# Reading a nanobody interface on a NIPSNAP protein

The starting design is a 116-residue nanobody modelled against a NIPSNAP domain-containing protein from Paraglaciecola. Every structure and every change in binding described here comes from computation, not experiment.

Target sequence: MRQLIKTSLLCLSLTLLSNVQADEIKNKVYELRTYHTNEGKLPALQTRFREHTHAIFTRLGMKVIAYWTPTQEPNASNTLIYIIEHDSEEDAKQKWQTFIKDPQWVEAYQASIKDGKLVKSIDVVFMQATDYSPPL

Starting nanobody: QLQLVESGGGLVQAGGSMRLSCAASGSISIYEMGWHRQAPGKQRELVAAITDRGTYYDDSVKGRFTISRDNTKNTVYLQMNSLKVEDTAVYYCARGPEYADSWDYWGQGTQVTVSS

Here is the predicted structure of the unmutated complex.
Amino acid sequence: MRQLIKTSLLCLSLTLLSNVQADEIKNKVYELRTYHTNEGKLPALQTRFREHTHAIFTRLGMKVIAYWTPTQEPNASNTLIYIIEHDSEEDAKQKWQTFIKDPQWVEAYQASIKDGKLVKSIDVVFMQATDYSPPL
Amino acid sequence: QLQLVESGGGLVQAGGSMRLSCAASGSISIYEMGWHRQAPGKQRELVAAITDRGTYYDDSVKGRFTISRDNTKNTVYLQMNSLKVEDTAVYYCARGPEYADSWDYWGQGTQVTVSS
């Protein structure tokens, strides 16, 4: 009659290998943020980061790896780039929700846009390190 | 899942007027609501935004466009007057957190075509 051949050994082996790889390549997630400013607004955006945003990130436990601006046009005069290190995407979500409601941030944001919004758009990419990446 | 549905677009002659509407399936209170547009071959750009604290307009539309909202109907409006051919685009409604310069939800867009 019909025979059913099921093997648990292959499934068990794949599960064990998956768990080991997960433990070795956890934990940190990196968020790449690219800010595109409205015309002429990059200096004001950089002032907001220098005087307010970076300190607020630090206070809330949001670790910034670095901030950059491009060196080449057309983006050199309108673009700010930075990377945040997070414990997970869920950690990032919770910290961002805390950040946008923070009274010091709300005050700084409102002051910075009194002559118009600074930021036109933000590109966001969540990333994980490859196994060949140098230590950060 | 919040849904945003734009309506009111179409064809209009230069110098004319048009009113766009955006119906939200949930609350728009305590959020930033925005109208964006994308012309062919161009990037999407913010045109107007509204919060409880005020409004924002891009310089290209100041004095011609008015954003408003009705929180009891969960609806956002864009009144567009003195339309120019350069206003031709797909117009999108969006909702995002206040104070974040980000947009979590988008409508499918409505075409506005301004003929000379």
């Amino acid at each position: 009659m019909r025979q059913l051949i099921k093997t648990s050994l292959l499934c068990l082996s794949l599960t064990l290998l998956s768990n080991v790889q997960a433990d070795e390549i956890k934990n940190k997630v990196y968020e790449l943020r690219t800010y595109h400013t409205n015309e002429g607004k990059l200096p004001a955006l950089q002032t907001r980061f220098r005087e307010h945003t970076h300190a607020i990130f630090t206070r809330l436990g949001m670790k910034v790896i670095a901030y950059w601006t491009p060196t080449q046009e057309p983006n050199a005069s309108n673009t700010l780039i930075y990377i945040i290190e997070h414990d997970s995407e869920e950690d990032a979500k919770q910290k961002w929700q805390t950040f946008i409601k923070d009274p010091q941030w709300v005050e700084a944001y409102q002051a910075s846009i009194k002559d118009g919004k600074l930021v036109k758009s933000i590109d966001v990419v969540f990333m994980q390190a490859t196994d060949y990446s140098p230590p950060l | 899942q919040l849904q945003l549905v734009e309506s009111g677009g179409g064809l209009v002659q230069a110098g004319g007027s048009m009113r766009l509407s955006c119906a939200a399936s949930g609350s728009i209170s305590i959020y930033e609501m925005g109208w964006h547009r994308q012309a062919p071959g161009k990037q999407r750009e913010l045109v107007a935004a509204i919060t409880d604290r005020g409004t924002y307009y891009d310089d290209s539309v100041k004095g011609r466009f008015t954003i408003s909202r009705d929180n009891t109907k969960n609806t956002v409006y864009l009144q567009m007057n003195s339309l120019k051919v350069e206003d031709t685009a797909v117009y999108y409604c969006a909702r995002g957190p206040e104070y974040a310069d980000s947009w979590d939800y988008w409508g499918q867009g409505t075409q506005v075509t301004v003929s000379s």

Residues are numbered sequentially along each chain, not by an antibody scheme.

The nanobody leans mainly on its CDR3 loop. Pro97 rests on target Ile100, while Tyr99 lies against the target's helical residues Val106, Tyr109 and Gln110 and hydrogen-bonds through its backbone to target Trp105. Asp101 forms a salt bridge with target Arg48, hydrogen-bonds to target Tyr109, and sits against that ring and target Val119. Three other binder residues gather around Lys117 in a target loop: Glu32 of CDR1 pairs with its charge, and framework Leu46 and CDR2 Tyr56 lie against it.

Each mutant is built on, and compared with, the best design so far, called the parent.

## 1. D101W

With tryptophan at binder position 101, predicted affinity falls sharply. The mutant has no reliable docked arrangement, so its contacts cannot be read. Tryptophan cannot replace the charge pairing with target Arg48, and its bulk may fit poorly beside target Tyr109 and Val119. The starting design remains the parent.

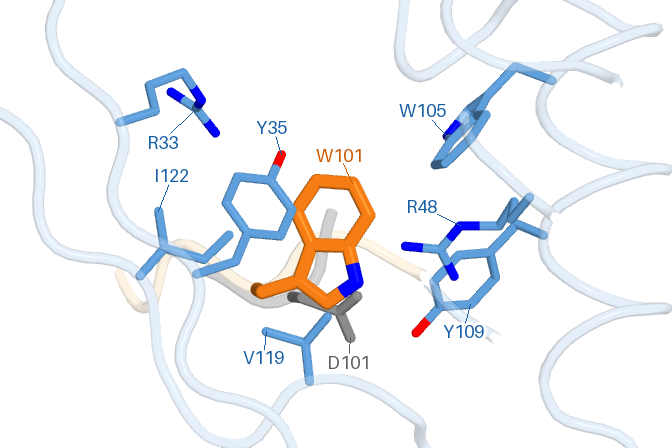
D101W overlaid on the parent's pose, with the old side chain gray, the new one orange, and target residues including Arg48, Tyr109 and Val119 blue. Dashes in these pictures mark polar contacts in a single prediction; the text goes by what most predictions agree on, which may be fewer bonds.

## 2. D101V

The valine mutant is also expected to be a much weaker binder and is dropped. Again, no dependable placement emerges. Valine is close to aspartate in size, so bulk alone cannot explain both results. Loss of the carboxylate facing target Arg48 and Tyr109 is the likelier common cause.

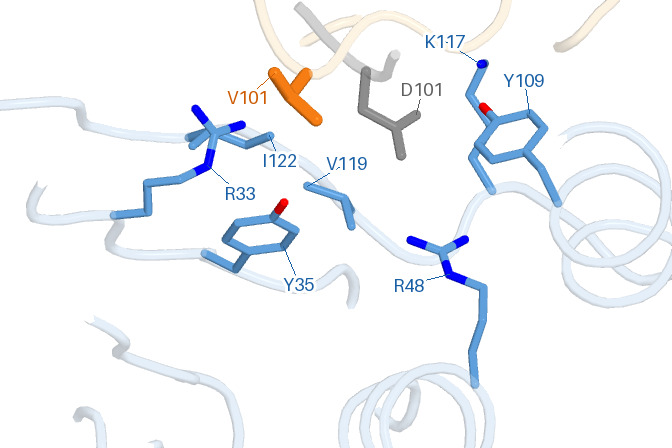
D101V overlaid on the parent's pose, near target Arg48, Tyr109 and Lys117.

## 3. Y56D + A100S

The predicted effect of this pair is strongly positive, and the mutant becomes the parent. Where Tyr56 only lies against target Lys117, Asp56 keeps that contact and adds a hydrogen bond to the lysine's backbone. A negative side chain may also suit the nearby positive charge. In CDR3, Ser100 grazes target Ile100 and Ile122, as alanine does, and now brushes target Tyr109. The contacts point toward position 56, but neither substitution is tested alone.

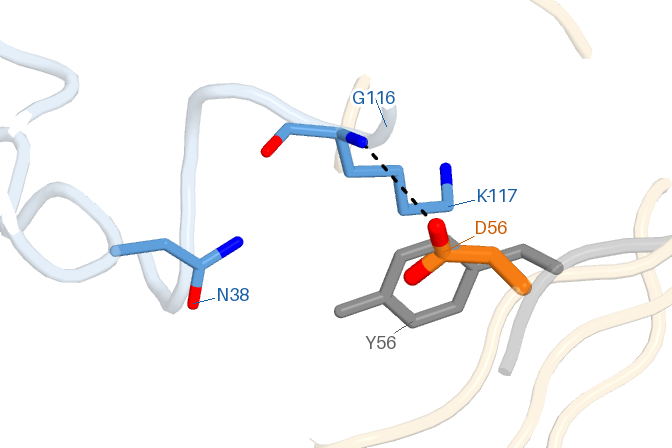
Y56D beside target Asn38, Gly116 and Lys117.

## 4. D101E

Predicted affinity rises when the acid at position 101 grows by one methylene, and the substitution is carried forward. In the parent, Asp101 pairs with both Arg48 and Lys117 of the target and hydrogen-bonds to target Tyr109. Of these polar links, Glu101 keeps only the Arg48 bridge, while still resting on target Tyr109 and Val119. The contacts therefore do not explain the gain, though the longer chain may reach the arginine with less strain.

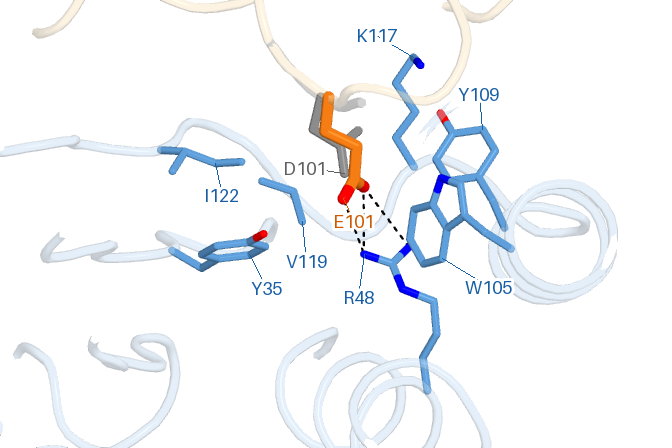
D101E among target Arg48, Tyr109, Lys117 and Val119.

## 5. E101D + W103F

This mutant is expected to be a weaker binder, so the parent stays. Asp101 regains its links to target Lys117 and Tyr109, and binder Arg53 now meets target Gln110. Neither tryptophan nor phenylalanine at binder position 103 holds a lasting contact with the target. Undoing the previous substitution could account for the decline, although the smaller ring might also change how CDR3 is supported.

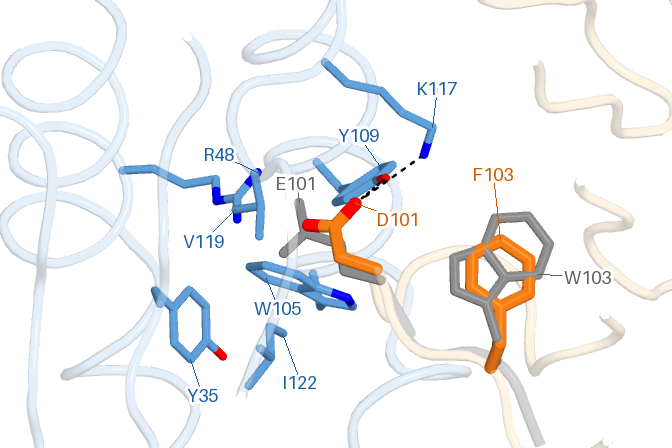
E101D + W103F, shown with target Arg48, Tyr109 and Lys117.

## 6. Y99I + S102W

Here the predicted effect is strongly negative, and neither substitution is kept. The mutant cannot be placed with confidence. Branched isoleucine probably covers the target's Val106, Tyr109 and Gln110 less well than the flat Tyr99 ring. Tryptophan may also crowd the space where Ser102 only skims target Arg33 and Ile122. Either could be responsible.

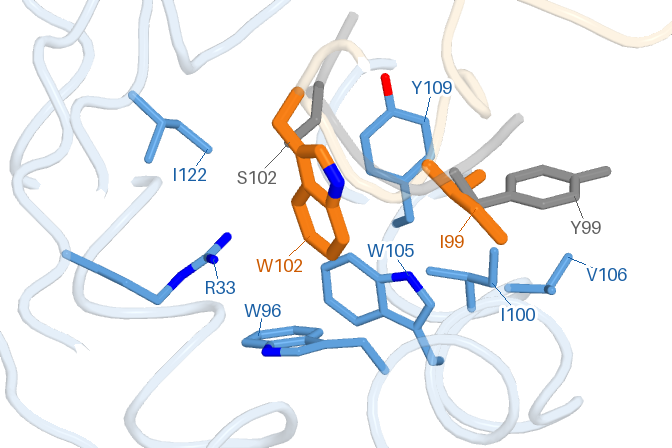
Y99I + S102W, with target Arg33, Trp105, Val106, Tyr109 and Ile122.

## 7. E32L + Y99I

Predicted affinity falls steeply, and the parent is retained. No trustworthy complex is modelled. Besides losing the ring at position 99, the binder trades its Glu32 salt bridge with target Lys117 for an uncharged leucine. Y99I is common to this mutant and the previous one, which casts suspicion on it without isolating it.

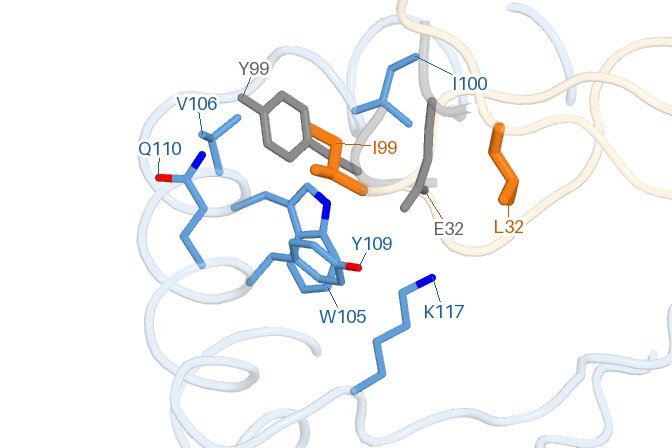
E32L + Y99I, with target Val106, Tyr109, Gln110 and Lys117.

## 8. P97V + S102E

These CDR3 substitutions leave predicted affinity about where it was and are not adopted. Glu102 gains a salt bridge with target Arg33 and lies against target Ile122, but Val97 has a looser hold than proline on target Ile100. Elsewhere, binder Arg53, Glu98 and Tyr99 pick up contacts with target Gln110, Tyr109 and Ile100, respectively. More contacts need not mean a better design: losing proline's rigidity, or stripping water from the new charge, may offset them.

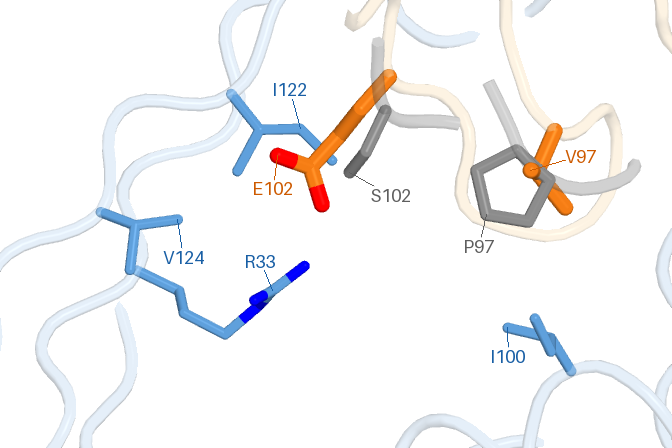
P97V + S102E near target Arg33, Ile100, Ile122 and Val124.

## 9. D52S + E101D

The predicted effect is roughly neutral, leaving the parent in place. Position 52 in CDR2 makes no persistent target contact as either aspartate or serine. Asp101 again pairs with target Arg48 and Lys117 and hydrogen-bonds to target Tyr109. Since glutamate is favored when compared alone, D52S may compensate indirectly, but the contacts do not show how.

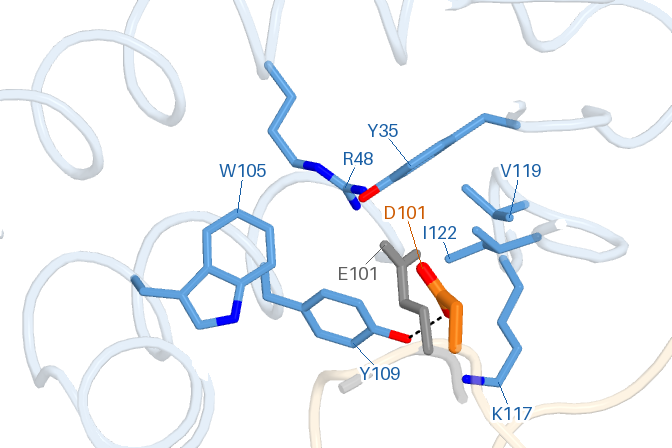
E101D among target Arg48, Tyr109, Lys117 and Val119.

## 10. E98K + S102I

This mutant is expected to be a stronger binder and takes over as the parent. Ile102 settles against Ile122 on a target strand, replacing serine's glancing contacts there and with target Arg33. Lys98, like the glutamate before it, only brushes target Ile100. Burying two hydrophobic side chains together is a plausible source of the gain, though the charge reversal at position 98 may contribute.

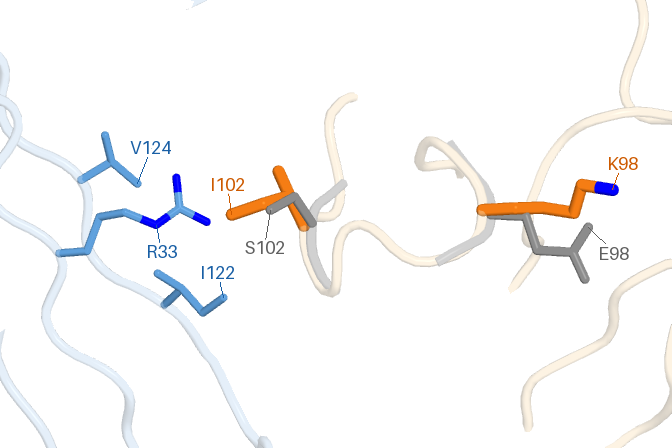
E98K + S102I, with target Arg33, Ile122 and Val124.

## 11. E32Q + I102L

Predicted affinity falls a long way, and the pair is discarded. Both substitutions look conservative, yet the mutant finds no convincing position on the target. Glutamine keeps the shape of Glu32 but lacks the charge that pairs with target Lys117. Leucine branches differently from isoleucine and may fit target Ile122 less well. Their contributions cannot be separated.

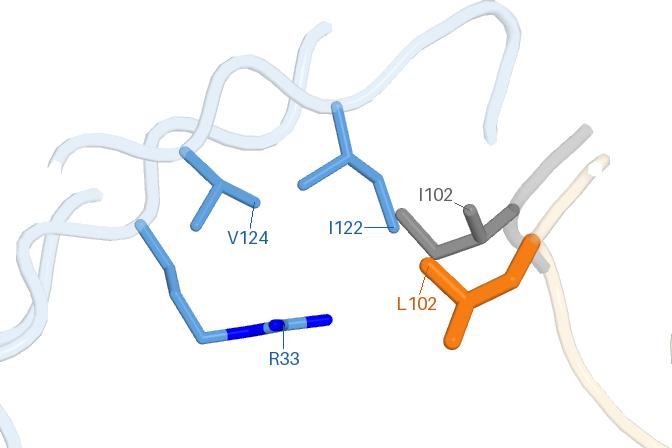
I102L beside target Arg33, Ile122 and Val124.

## 12. E101Y

Tyrosine at position 101 has a large negative predicted effect, so glutamate stays. The nanobody docks differently, with Tyr101 against target Ile100 in place of the glutamate's contacts with target Arg48, Tyr109 and Val119. This suggests that the acid helps set the orientation of the whole binder.

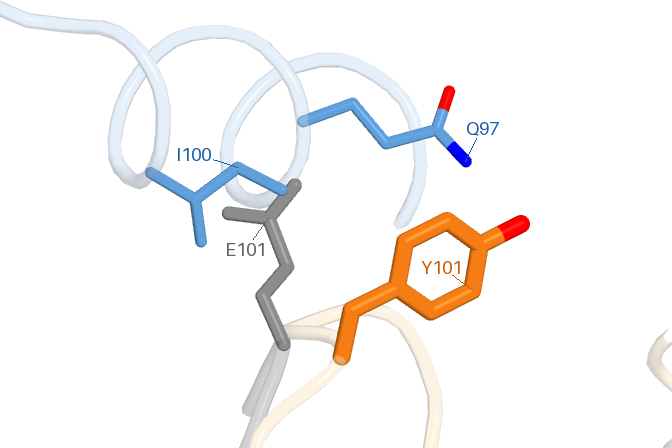
E101Y with the two binders superimposed, near target Gln97 and Ile100.

## 13. E32Q + E101T

The mutant is expected to be a far weaker binder and is set aside. Its docking is uncertain, and it lacks the acids that pair with target Lys117 and Arg48. Both replacements can form hydrogen bonds, so polarity without charge appears insufficient at one or both sites.

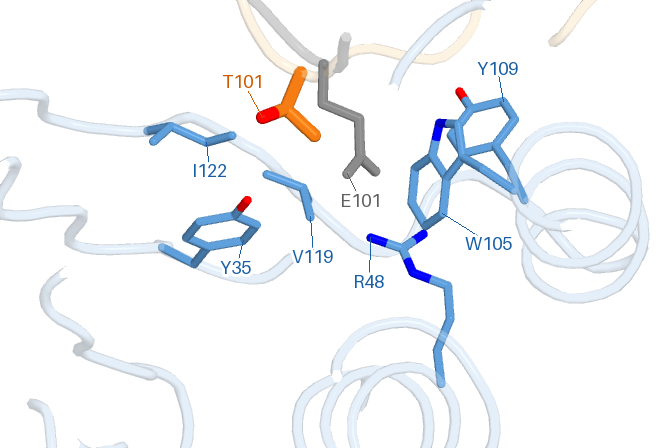
E101T overlaid on the parent's pose, near target Arg48, Tyr109 and Val119.

## 14. Y99M

With this single substitution, predicted affinity falls sharply, and the parent stands. Tyr99 lies against target Val106 and Tyr109, whereas the methionine mutant has no reliable binding geometry. The hydrogen bond to target Trp105 uses the binder's backbone, which methionine also has. The likely loss is therefore the broad, rigid ring, which may both cover the helix and hold that backbone in place.

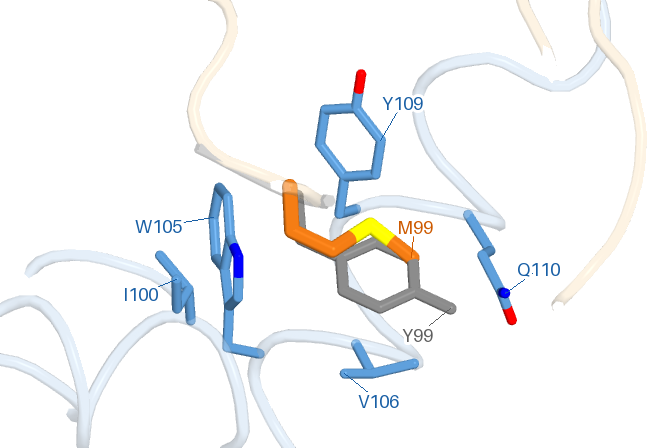
Y99M beside target Trp105, Val106, Tyr109 and Gln110.

## 15. Y99M + S100Y

The predicted effect is heavily negative, and the mutant is not kept. No credible pose results. Ser100 lightly touches target Arg33, Ile100 and Ile122, and a tyrosine in its place does not make up for the ring lost next door. Because Y99M is so damaging alone, this says little about S100Y itself.

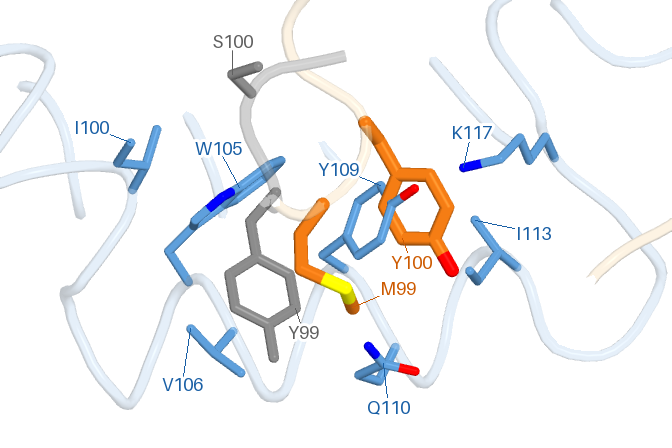
Y99M + S100Y overlaid on the parent's pose, near target Trp105, Val106 and Tyr109.

## 16. Y99M + E101M

The double methionine mutant is expected to be a much weaker binder, and the parent is unchanged. It cannot be docked reliably. Methionine approximates glutamate's length but offers target Arg48 no charge, and the ring against target Val106 and Tyr109 is gone too. Earlier single substitutions suggest that either loss could suffice.

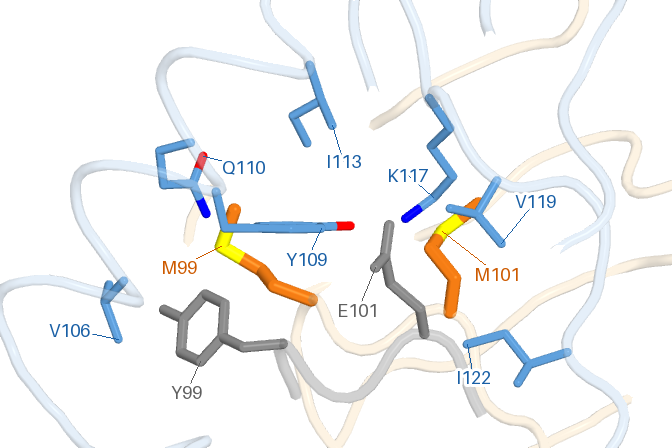
Y99M + E101M overlaid on the parent's pose, near target Val106, Tyr109 and Val119.

## 17. E32W + S100Y

Predicted affinity falls far below the parent's, and both substitutions are rejected. With no well-defined complex, only the old contacts offer clues. Trp32 removes the charge facing target Lys117, while Tyr100 may be too large for serine's place near target Arg33, Ile100 and Ile122.

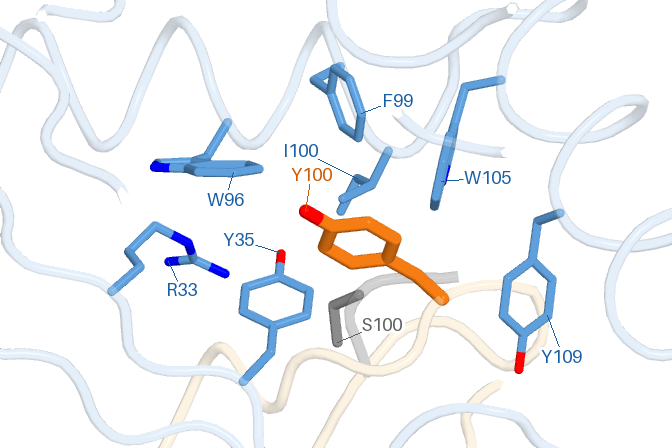
S100Y among target Arg33, Tyr35, Ile100, Trp105 and Tyr109.

## What the target asks of a binder

The best design overall is mutant 10, which carries Y56D + E98K + A100S + D101E + S102I and is expected to be a much stronger binder than the start.

Final nanobody: QLQLVESGGGLVQAGGSMRLSCAASGSISIYEMGWHRQAPGKQRELVAAITDRGTDYDDSVKGRFTISRDNTKNTVYLQMNSLKVEDTAVYYCARGPKYSEIWDYWGQGTQVTVSS

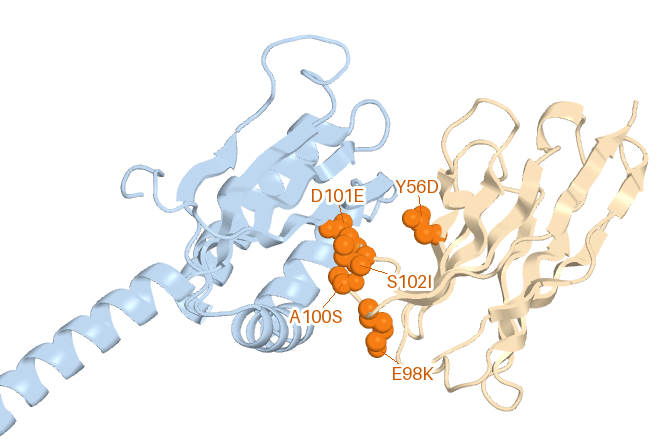
The final complex, with the target pale blue, the binder pale orange, and side chains that differ from the start as orange spheres.

The predictions most clearly favor two features of CDR3. One is an acid at position 101 facing target Arg48, preferably glutamate, with aspartate tolerated. The other is tyrosine at position 99, lying on target Val106 and Tyr109 with its backbone bonded to target Trp105. Single substitutions support both.

Around target Lys117, the favored binder has Glu32 for the salt bridge, with Asp56 and Leu46 alongside. Every mutant lacking Glu32 fares far worse, although each carries a second substitution. The predictions also favor a small residue such as serine at position 100 and isoleucine at 102 against target Ile122, but these choices, like Asp56 and Lys98, rest on paired substitutions. Framework Gln43 hydrogen-bonds to target Lys120 in the final model, and its importance is untested.

The predictions argue against removing the charge at binder position 101 or 32, and against trading the Tyr99 ring for a nonaromatic side chain. Large aromatics at 100 and 102 appear only in poorly performing pairs and merit caution. The best modelled fit keeps acids facing the target's Arg48 and Lys117, a ring on its helix, and a compact hydrophobic side chain on its strand.